The starting design was an antibody Fv set against a bacterial protein containing a general secretion pathway GspH domain. All structures and changes in binding described here were computed, and none was checked by experiment.

Target sequence: MTGIDRFICAAAQVQMCIENDSCYTASAWELNVPDFVVIDLDKKVVSTTKASGLNRSTTFTSVSKSNGTLFLQGVEAGRAFSFVIDEATGRMTVAVARDGITVNVFGACTATNI

Starting design: VH: QVQLQQSDAELVKPGASVKISCKASGYTVTSPIMHWAKQKPEQGLEWIGYIMISTGNTKYNEKFKGKATLTADKSSSTAYMQLNSLTSEDSAVYFCKRFPGDHWGQGTTLTVSS VL: DIQMTQSPASLSVSVGETVTITCRASENIEQLMAWYQQKQGKSPQLLVYAITKLEDGVPSRFSGSGSGTQYSLKINSLQSEDFGSYYCQHTNYETGTFGGGTRLEIK

Predicted structure:
């Protein structure tokens, strides 16, 4: 994926932790996590796929790269999120924080001609 | 396999209180959040509230505040719902449901009759 | 609080017909939509989750669709075992608002 400006990322494992309570492993839909997102580095946008019908899109507040790793930060609808993507492997980790809740997403990204 | 076993049907007089139980058993990945719902004959389902078994934290549908009290016994993996000041409007089948997943109790029929 | 308005309240139809049940949410509920089937005397059973995804074992004649505030459950070529009640639900870890239900009866 090195040098690619546009890619699709899939959620494989999702975990939610609730303030003053336990953590729960659940499906992406149960935690309101899209199964797929499209990242456009030129436009600095993360969006849901058209096929999902969710019509969600947001601009990253920060895009940076260090030693073959992409760091993408943003906020949406009361949620702060942070993506870490290894360009060589496409491995993705996302941390999401909102009022009283954290969500961890593990998955992978691949290049696309979307 | 997760199973939810609810207590037996109850026949009670107006003004009384009743306590319905929901015992979780079987293989589980995380501590459950237990939801409760009411279904009157020939009517739809109404969400009552939930309890987080591990902590005892609760949230109620406003319609049921003062009517229903949710408690739990973590050591026995059992959730309880107490219904107070019973009237004929409280006659219904009451279900417990576990989150995450689609796991329902069999229902407990409550009949409030003078 | 989110309100779920389900229609129709009842339907009388024949085996082989196509049925559409609708549910409107009072606000955008994203993918947090599920459909349940309930047979008389039984607890509800999940049919469709995340708007369009079929639960394991559910026949392909069932389909869900929708976005934003408008959602539908469609049953193609109705079979005799499909009669019963159907409910939409806005659901997540902390809420479970149901629609009013649709009773599907044999004509």
């Amino acid at each position: 994926m090195t040098g690619i400006d546009r890619f699709i990322c899939a959620a494989a494992q999702v975990q939610m932790c609730i303030e003053n309570d336990s953590c729960y492993t659940a499906s992406a839909w149960e935690l309101n996590v899209p199964d797929f997102v499209v990242i456009d580095l030129d436009k600095k946008v993360v969006s849901t796929t058209k096929a999902s019908g969710l019509n969600r899109s947001t601009t990253f507040t920060s895009v940076s790269k260090s030693n073959g790793t992409l760091f993408l930060q943003g906020v949406e609808a009361g949620r702060a999120f942070s993506f870490v993507i290894d360009e060589a492997t496409g491995r993705m980790t996302v941390a999401v924080a909102r009022d009283g809740i954290t969500v961890n997403v593990f998955g992978a990204c691949t290049a696309t001609n979307i | 396999q997760v199973q939810l076993q609810q207590s037996d049907a109850e026949l009670v007089k107006p003004g009384a209180s009743v306590k319905i139980s929901c015992k979780a058993s079987g293989y589980t990945v995380t501590s459950p959040i237990m939801h409760w719902a009411k279904q009157k004959p020939e009517q739809g389902l109404e969400w009552i509230g939930y309890i987080m078994i591990s902590t005892g934290n609760t949230k109620y549908n406003e319609k049921f505040k003062g009517k229903a009290t949710l408690t739990a016994d973590k050591s026995s993996s059992t959730a309880y719902m107490q219904l107070n000041s019973l009237t004929s409007e409280d006659s219904a089948v009451y279900f417990c449901k576990r989150f995450p997943g689609d796991h329902w109790g069999q229902g407990t029929t409550l009949t409030v009759s003078s | 609080d989110i309100q779920m308005t389900q229609s129709p309240a009842s339907l009388s139809v024949s085996v082989g017909e196509t049925v559409t049940i609708t549910c409107r949410a009072s606000e955008n509920i994203e993918q947090l939509m599920a459909w349940y089937q309930q047979k008389q005397g039984k607890s509800p059973q999940l049919l469709v989750y995340a708007i369009t995804k079929l639960e394991d074992g559910v026949p392909s004649r069932f389909s869900g669709s929708g976005s934003g505030t408008q959602y539908s459950l469609k049953i193609n070529s109705l079979q005799s075992e499909d009669f019963g009640s159907y409910y939409c639900q806005h659901t997540n870890y902390e809420t479970g608002t149901f629609g009013g239900g649709t009773r599907l009866e044999i004509k």

H: and L: mark the antibody's heavy and light chains, each numbered sequentially rather than by an antibody scheme. Residues without a prefix belong to the target.

The heavy chain lay across the target's strands, with H:Thr30 and H:Ile33 against Tyr24 and CDR-H2 around Asp21. CDR-H3 met Glu30 on a helix. The neighboring Trp29 was surrounded by L:Gln31, L:Tyr49, L:Ala50 and L:Thr91, while L:Tyr93 covered a hydrophobic patch. Salt bridges joined L:Glu30 to Arg56 and L:Lys53 to Asp35.

## Candidate 1

Mutating H:isoleucine 33 to tryptophan and L:tyrosine 93 to leucine gave a candidate that ranked worse than the start. H:Ile33 had rested against Tyr24, and L:Tyr93 against Met16, Ile18 and Ile101. The new complex could not be modelled reliably, so crowding by the tryptophan and poorer coverage by the leucine were only possibilities.

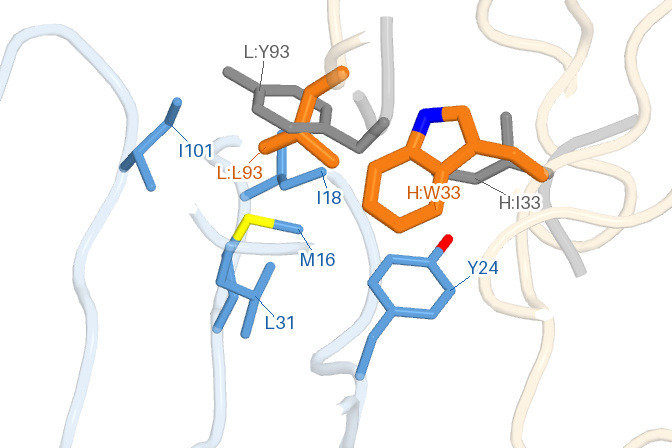
L:Tyr93 to leucine and H:Ile33 to tryptophan, overlaid on the earlier pose near Met16, Ile18, Tyr24 and Ile101, with old side chains gray, new ones orange and target residues blue. Each close-up shows one of several predicted models, with close polar atoms joined by dashes; the text counts only contacts that most of the models share.

## Candidate 2

With L:tyrosine 49 to threonine and L:alanine 50 to lysine, the design ranked worse. Both original residues, one in the framework and one in CDR-L2, had lined Trp29. No dependable pose emerged, but removing a ring and adding a long, charged chain may have spoiled that lining.

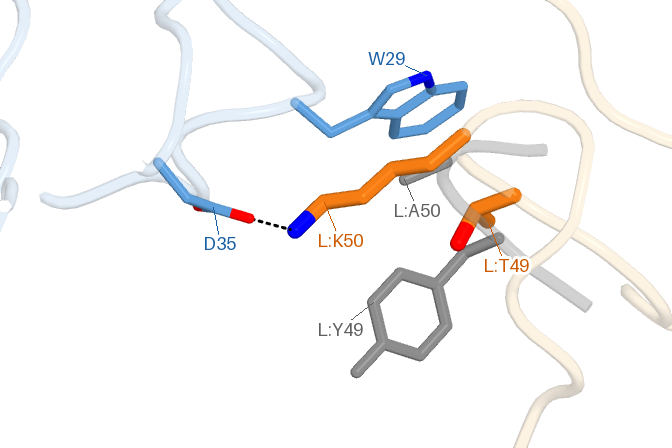
L:Ala50 to lysine and L:Tyr49 to threonine, with target Trp29 and Asp35.

## Candidate 3

H:threonine 55 to proline ranked worse. This CDR-H2 threonine had touched Asp21, and the mutant's placement was uncertain. Proline restricts the backbone and lacks an amide hydrogen, so it may have distorted the loop.

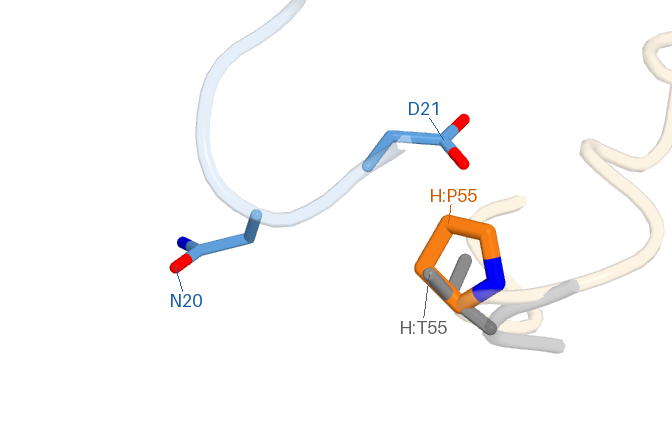
H:Thr55 to proline, overlaid on the earlier pose beside target Asn20 and Asp21.

## Candidate 4

Changing L:tyrosine 49 to histidine left the ranking about the same. The smaller ring still lay against Trp29, suggesting that either aromatic could serve. Elsewhere, H:Met52 left Ile18 and L:Glu30 lost its salt bridge to Arg56, with no evident net cost. The starting design remained the running best.

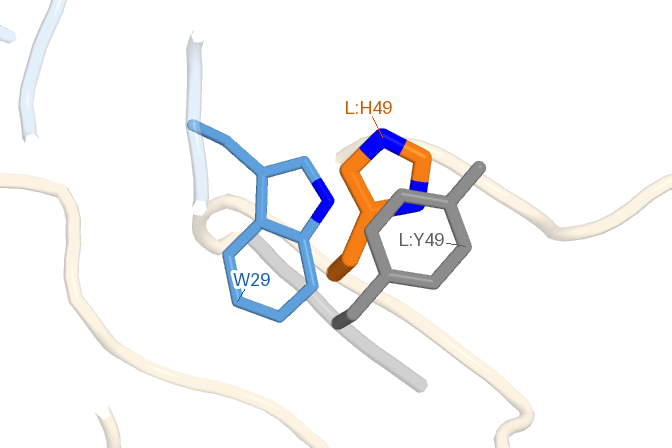
L:Tyr49 to histidine, with target Trp29.

## Candidate 5

H:threonine 30 to phenylalanine, H:proline 100 to lysine and L:leucine 32 to threonine together ranked worse. Previously, H:Thr30 had met Tyr24, L:Leu32 had met Asn32, and H:Pro100 had grazed Tyr24, Thr25, Ala26 and Glu30. Lysine might seem a natural partner for Glu30, but there was no trustworthy pose to show such a pairing or separate the three effects.

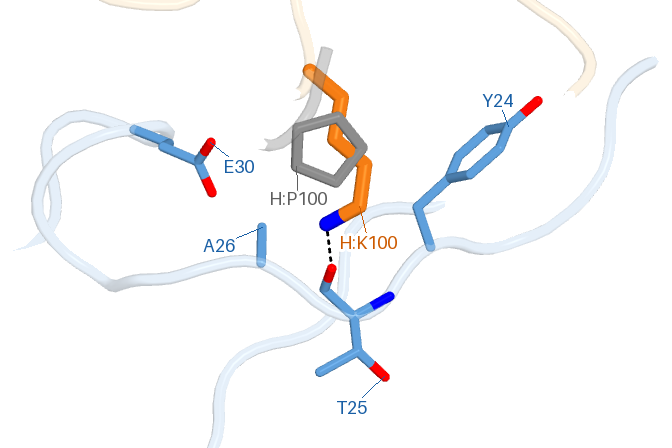
H:Pro100 to lysine, with target Tyr24, Thr25, Ala26 and Glu30.

## Candidate 6

The pairing of H:serine 31 to leucine with L:tyrosine 93 to isoleucine ranked better and became the running best. In CDR-L3, isoleucine kept the tyrosine's contacts with Met16 and Ile101 and exchanged Ile18 for Leu31, plausibly a good fit for a branched aliphatic group. H:Leu31 made no lasting contact where serine had skimmed Tyr24.

The heavy chain's contacts also shifted: H:Ile33 moved from Tyr24 to Ile18, H:Pro32 reached Tyr24, and H:Ser54 nestled against Asp21 as H:Met52 and H:Thr55 left it. Neither mutation could be credited alone.

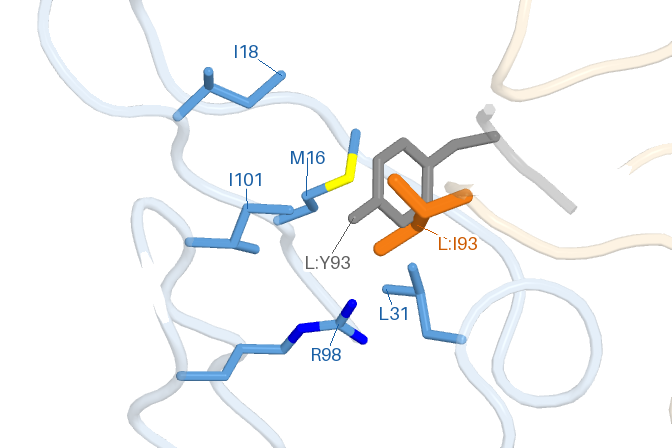
L:Tyr93 to isoleucine, with target Met16, Ile18, Leu31 and Ile101.

## Candidate 7

Combining H:threonine 30 to phenylalanine, H:methionine 52 to leucine and H:phenylalanine 99 to glutamine ranked far worse. In the running best, these positions had met Tyr24, Ile101, and the cluster of Met16, Glu30 and Leu31, respectively. The candidate had no credible docking. Losing the hydrophobic ring of H:Phe99 was one plausible cause among the three.

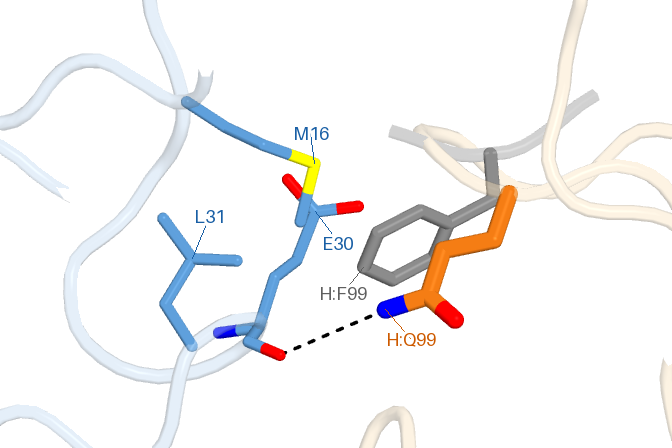
H:Phe99 to glutamine, with target Met16, Glu30 and Leu31.

## Candidate 8

On its own, L:isoleucine 93 to leucine ranked worse. Isoleucine had fitted against Met16, Leu31 and Ile101, whereas leucine only brushed Glu30, Arg98 and Ile101. These isomers are similarly hydrophobic but branch at different carbons, so the patch appeared sensitive to shape.

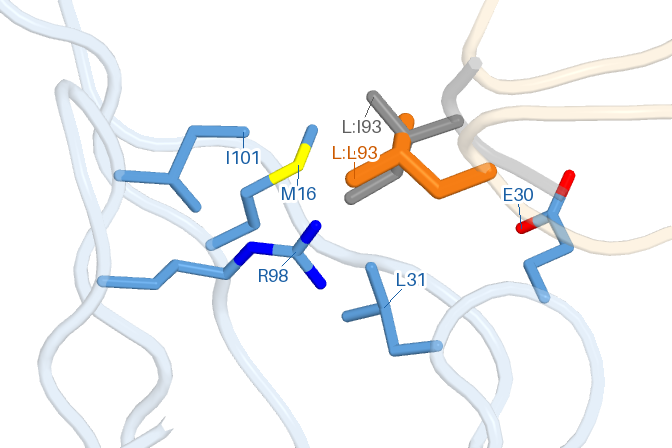
L:Ile93 to leucine, with target Met16, Glu30, Leu31, Arg98 and Ile101.

## Candidate 9

A candidate carrying H:threonine 30 to leucine, H:threonine 55 to isoleucine and L:leucine 32 to tyrosine ranked far worse. H:Leu30 kept Tyr24, and H:Ile55 pressed against Glu19 and Asn20, where threonine had hardly reached Glu19. L:Tyr32 retained Asn32, hydrogen-bonded to its backbone and added Trp29.

However, L:Gln31 lost both Trp29 and its hydrogen bond to the Val33 backbone, and L:Glu30 lost its hydrogen bond to Asn32. The tyrosine may have won its contacts by displacing its neighbors.

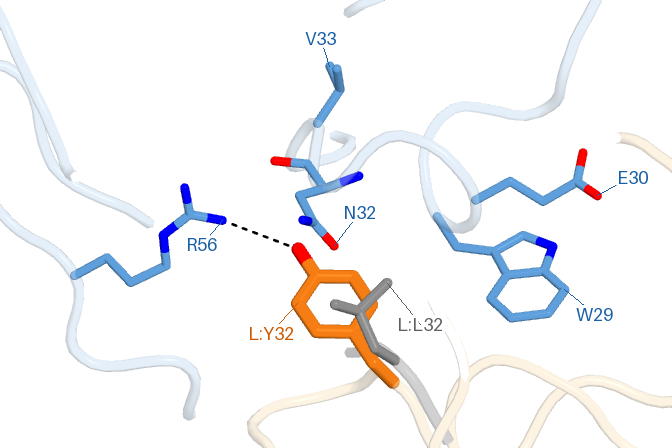
L:Leu32 to tyrosine, with target Trp29, Asn32 and Val33.

## Candidate 10

The single mutation L:glutamate 30 to tryptophan ranked better and was carried forward. In CDR-L1, glutamate had made a hydrogen bond to Asn32 and a salt bridge to Arg56. Tryptophan gave up both but lay against the same residues. Exposed salt bridges compete with water, and a broad indole may have gained more by covering the amide and arginine. Meanwhile, H:Pro100 gained contact with Glu30 and H:Phe99 lost Met16.

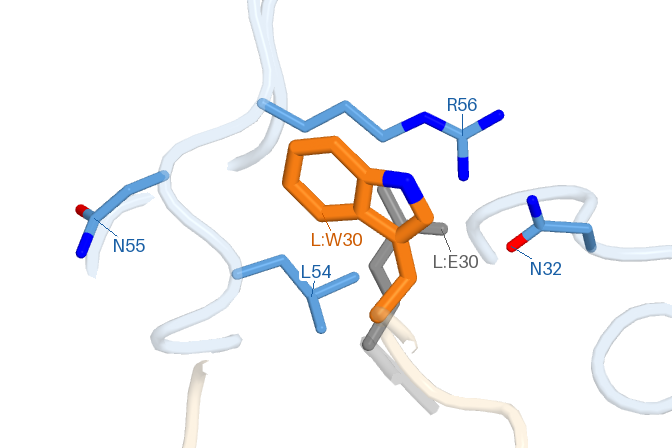
L:Glu30 to tryptophan, with target Asn32, Leu54, Asn55 and Arg56.

## Candidate 11

H:isoleucine 53 to proline ranked about level with the running best and was not kept. Neither side chain engaged the target consistently, which probably explained the tolerance, although H:Met52 picked up a contact with Ile18.

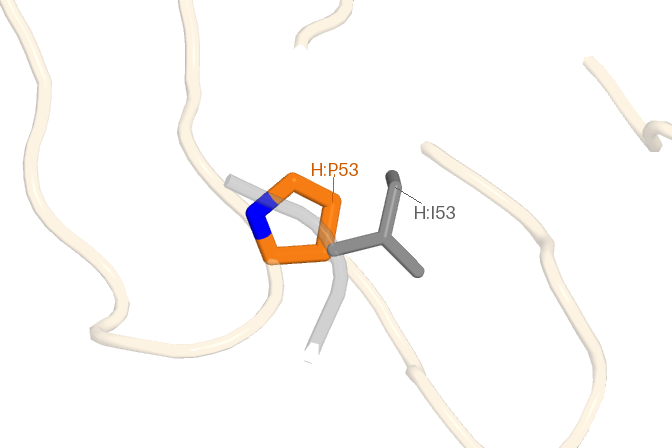
H:Ile53 to proline, with no target residue near enough to draw.

## Candidate 12

The design ranked far worse with H:proline 32 to asparagine, H:serine 54 to asparagine and L:methionine 33 to valine. H:Pro32 had leaned on Tyr24, H:Ser54 had hydrogen-bonded to Asp21, and L:Met33 had only skirted Trp29. The resulting pose was too uncertain to read. Asparagine may have replaced neither proline's nonpolar ring nor serine's short-reaching hydroxyl well.

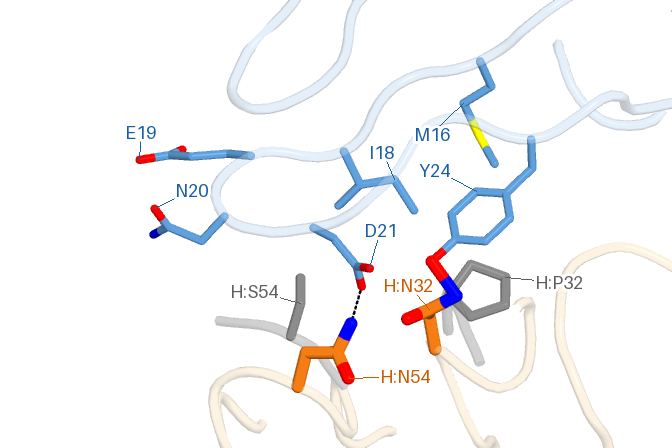
H:Ser54 and H:Pro32 each to asparagine, with target Ile18, Asn20, Asp21 and Tyr24.

## Candidate 13

H:leucine 31 to valine, H:proline 32 to phenylalanine and L:threonine 91 to valine ranked far worse as a set. H:Val31 closed in on Tyr24, but H:Phe32 scarcely reached the ring that proline had contacted. L:Val91 met Trp29 as threonine had.

H:Thr30 lost Tyr24, H:Ile33 swung from Ile18 back to Tyr24, and H:Met52 went from Ile101 to Asp21. This partial return to the starting arrangement suggested that the CDR-H1 mutations had reseated the heavy chain.

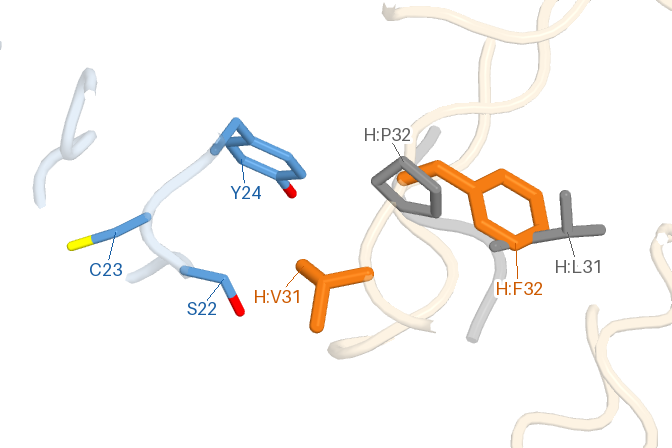
H:Leu31 to valine and H:Pro32 to phenylalanine, with the old binder overlaid on the new pose near target Ser22, Cys23 and Tyr24.

## Candidate 14

Together, H:threonine 28 to asparagine, H:methionine 34 to valine and L:threonine 91 to valine ranked better, making a new running best. Neither heavy-chain position held a stable target contact before or after. L:Val91 stayed against Trp29, with a methyl replacing the hydroxyl, while L:Ile93 lost Met16.

A more nonpolar neighbor could suit Trp29, but the same valine appeared in candidate 13 and was never tested alone. The contacts did not clearly explain the gain.

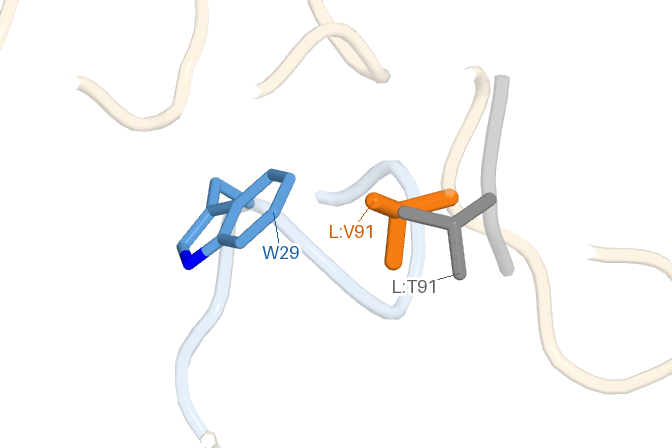
L:Thr91 to valine, with target Trp29.

## Candidate 15

Mutating H:proline 32 to leucine and L:glutamine 31 to glycine ranked far worse. Proline had contacted Tyr24, while L:Gln31 had hydrogen-bonded to the backbones of Trp29 and Val33 and nestled among Trp29, Asn32 and Leu54. No convincing pose remained. Glycine has no side chain to sustain that network, although losing the proline may also have mattered.

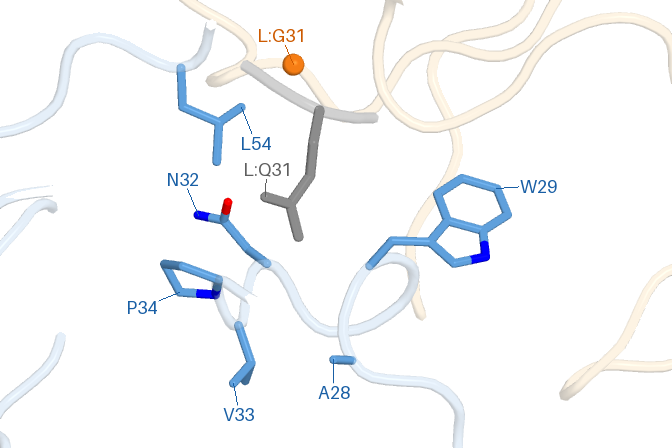
L:Gln31 to glycine, with target Trp29, Asn32, Val33 and Leu54.

## Candidate 16

With H:serine 54 to valine, H:glycine 101 to tryptophan and L:alanine 50 to proline, the candidate ranked far worse. H:Ser54 had hydrogen-bonded to Asp21, the H:Gly101 backbone had bonded to Glu30, and L:Ala50 had adjoined Trp29. The complex could not be placed with confidence. Valine lacks serine's hydroxyl, and the other replacements may have crowded or bent their loops.

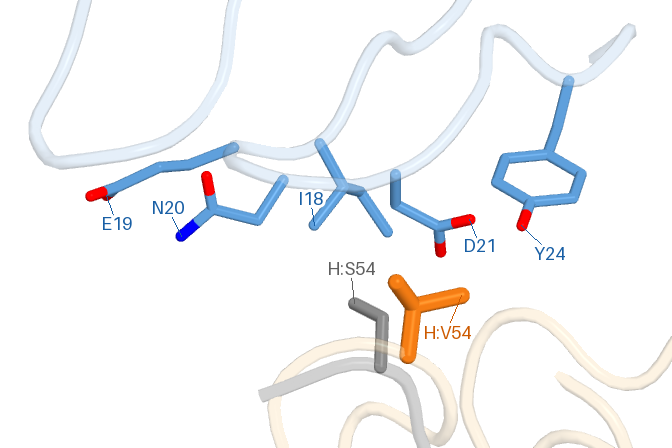
H:Ser54 to valine, overlaid on the earlier pose near target Glu19, Asn20 and Asp21.

## Candidate 17

L:leucine 32 to phenylalanine, L:isoleucine 51 to methionine and L:lysine 53 to glutamate jointly ranked far worse. Leucine had met Glu30 and Asn32, whereas L:Phe32 spread over Trp29, Asn32 and Val33. As in candidate 9, L:Gln31 lost Trp29 and its Val33 hydrogen bond, again suggesting crowding by the ring. L:Trp30 also left Asn32.

The charge reversal removed the salt bridge to Asp35, and L:Met51 lacked isoleucine's faint touch on Leu54. New contacts elsewhere evidently did not compensate.

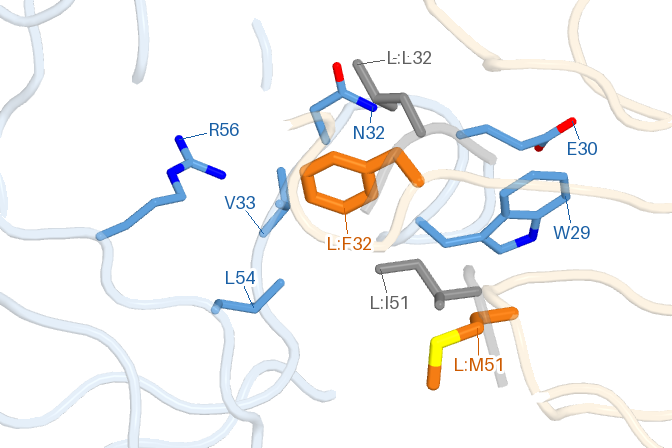
L:Leu32 to phenylalanine and L:Ile51 to methionine, with target Trp29, Asn32, Val33 and Leu54.

## Candidate 18

The combination of H:threonine 30 to valine, H:threonine 55 to valine and H:proline 100 to glutamate ranked worse. H:Val30 kept Tyr24, and H:Val55 met Asn20 where threonine had grazed Glu19. Proline had fitted against Met16, Ala26 and Glu30. H:Glu100 retained Ala26 and hydrogen-bonded to Ser27, but brought its negative charge close to Glu30, and repulsion may have outweighed the new bonds.

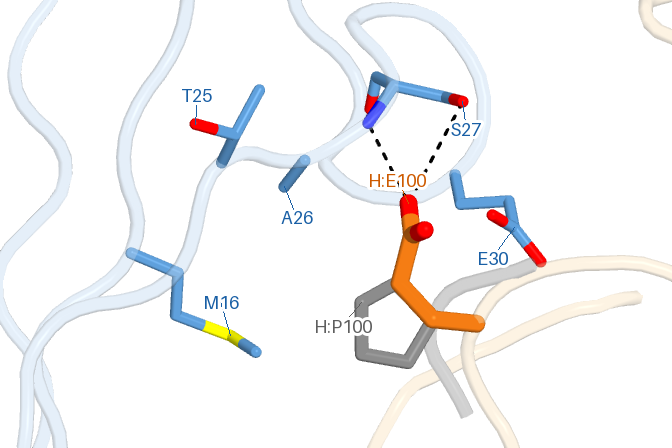
H:Pro100 to glutamate, with target Met16, Ala26, Ser27 and Glu30.

## The resulting design

Candidate 14 was the best overall and ranked far better than the start, with a confidently modelled interface. It carried H:Asn28, H:Leu31, H:Val34, L:Trp30, L:Val91 and L:Ile93.

Final design: VH: QVQLQQSDAELVKPGASVKISCKASGYNVTLPIVHWAKQKPEQGLEWIGYIMISTGNTKYNEKFKGKATLTADKSSSTAYMQLNSLTSEDSAVYFCKRFPGDHWGQGTTLTVSS VL: DIQMTQSPASLSVSVGETVTITCRASENIWQLMAWYQQKQGKSPQLLVYAITKLEDGVPSRFSGSGSGTQYSLKINSLQSEDFGSYYCQHVNIETGTFGGGTRLEIK

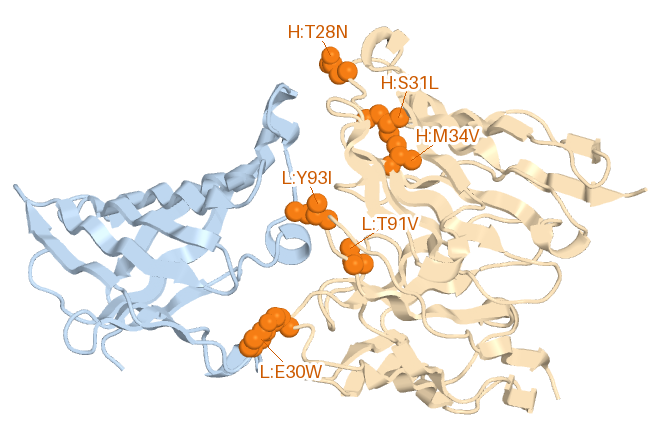
The whole final complex, with the target pale blue, the binder pale orange and the mutated side chains as orange spheres.

## What this target wants

The predictions favored enclosing Trp29 with a ring at L:49, compact L:Ala50 and L:Val91, and L:Gln31, whose amide could bond to the target's backbone. Beside these, tryptophan suited Asn32 and Arg56 better than glutamate did at L:30. The hydrophobic patch of Met16, Ile18, Leu31 and Ile101 was covered by H:Ile33, H:Met52, H:Phe99, H:Pro100 and L:Ile93, with isoleucine preferred over leucine at L:93.

The favored design also set H:Thr30 and H:Pro32 against Tyr24 and kept well-placed polar partners: H:Ser54 for Asp21, the H:Gly101 backbone for Glu30, H:Lys74 for the Asn20 backbone, L:Lys53 for Asp35 and L:Glu94 for Arg98.

The predictions argued against proline at H:55. More tentatively, because these mutations came in groups, they disfavored aromatic rings at L:32, charge at H:100, an acid at L:53, and replacing H:Pro32, H:Ser54, H:Phe99 or L:Gln31. Added contacts did not improve predicted binding when they came at the expense of the L:Gln31 network.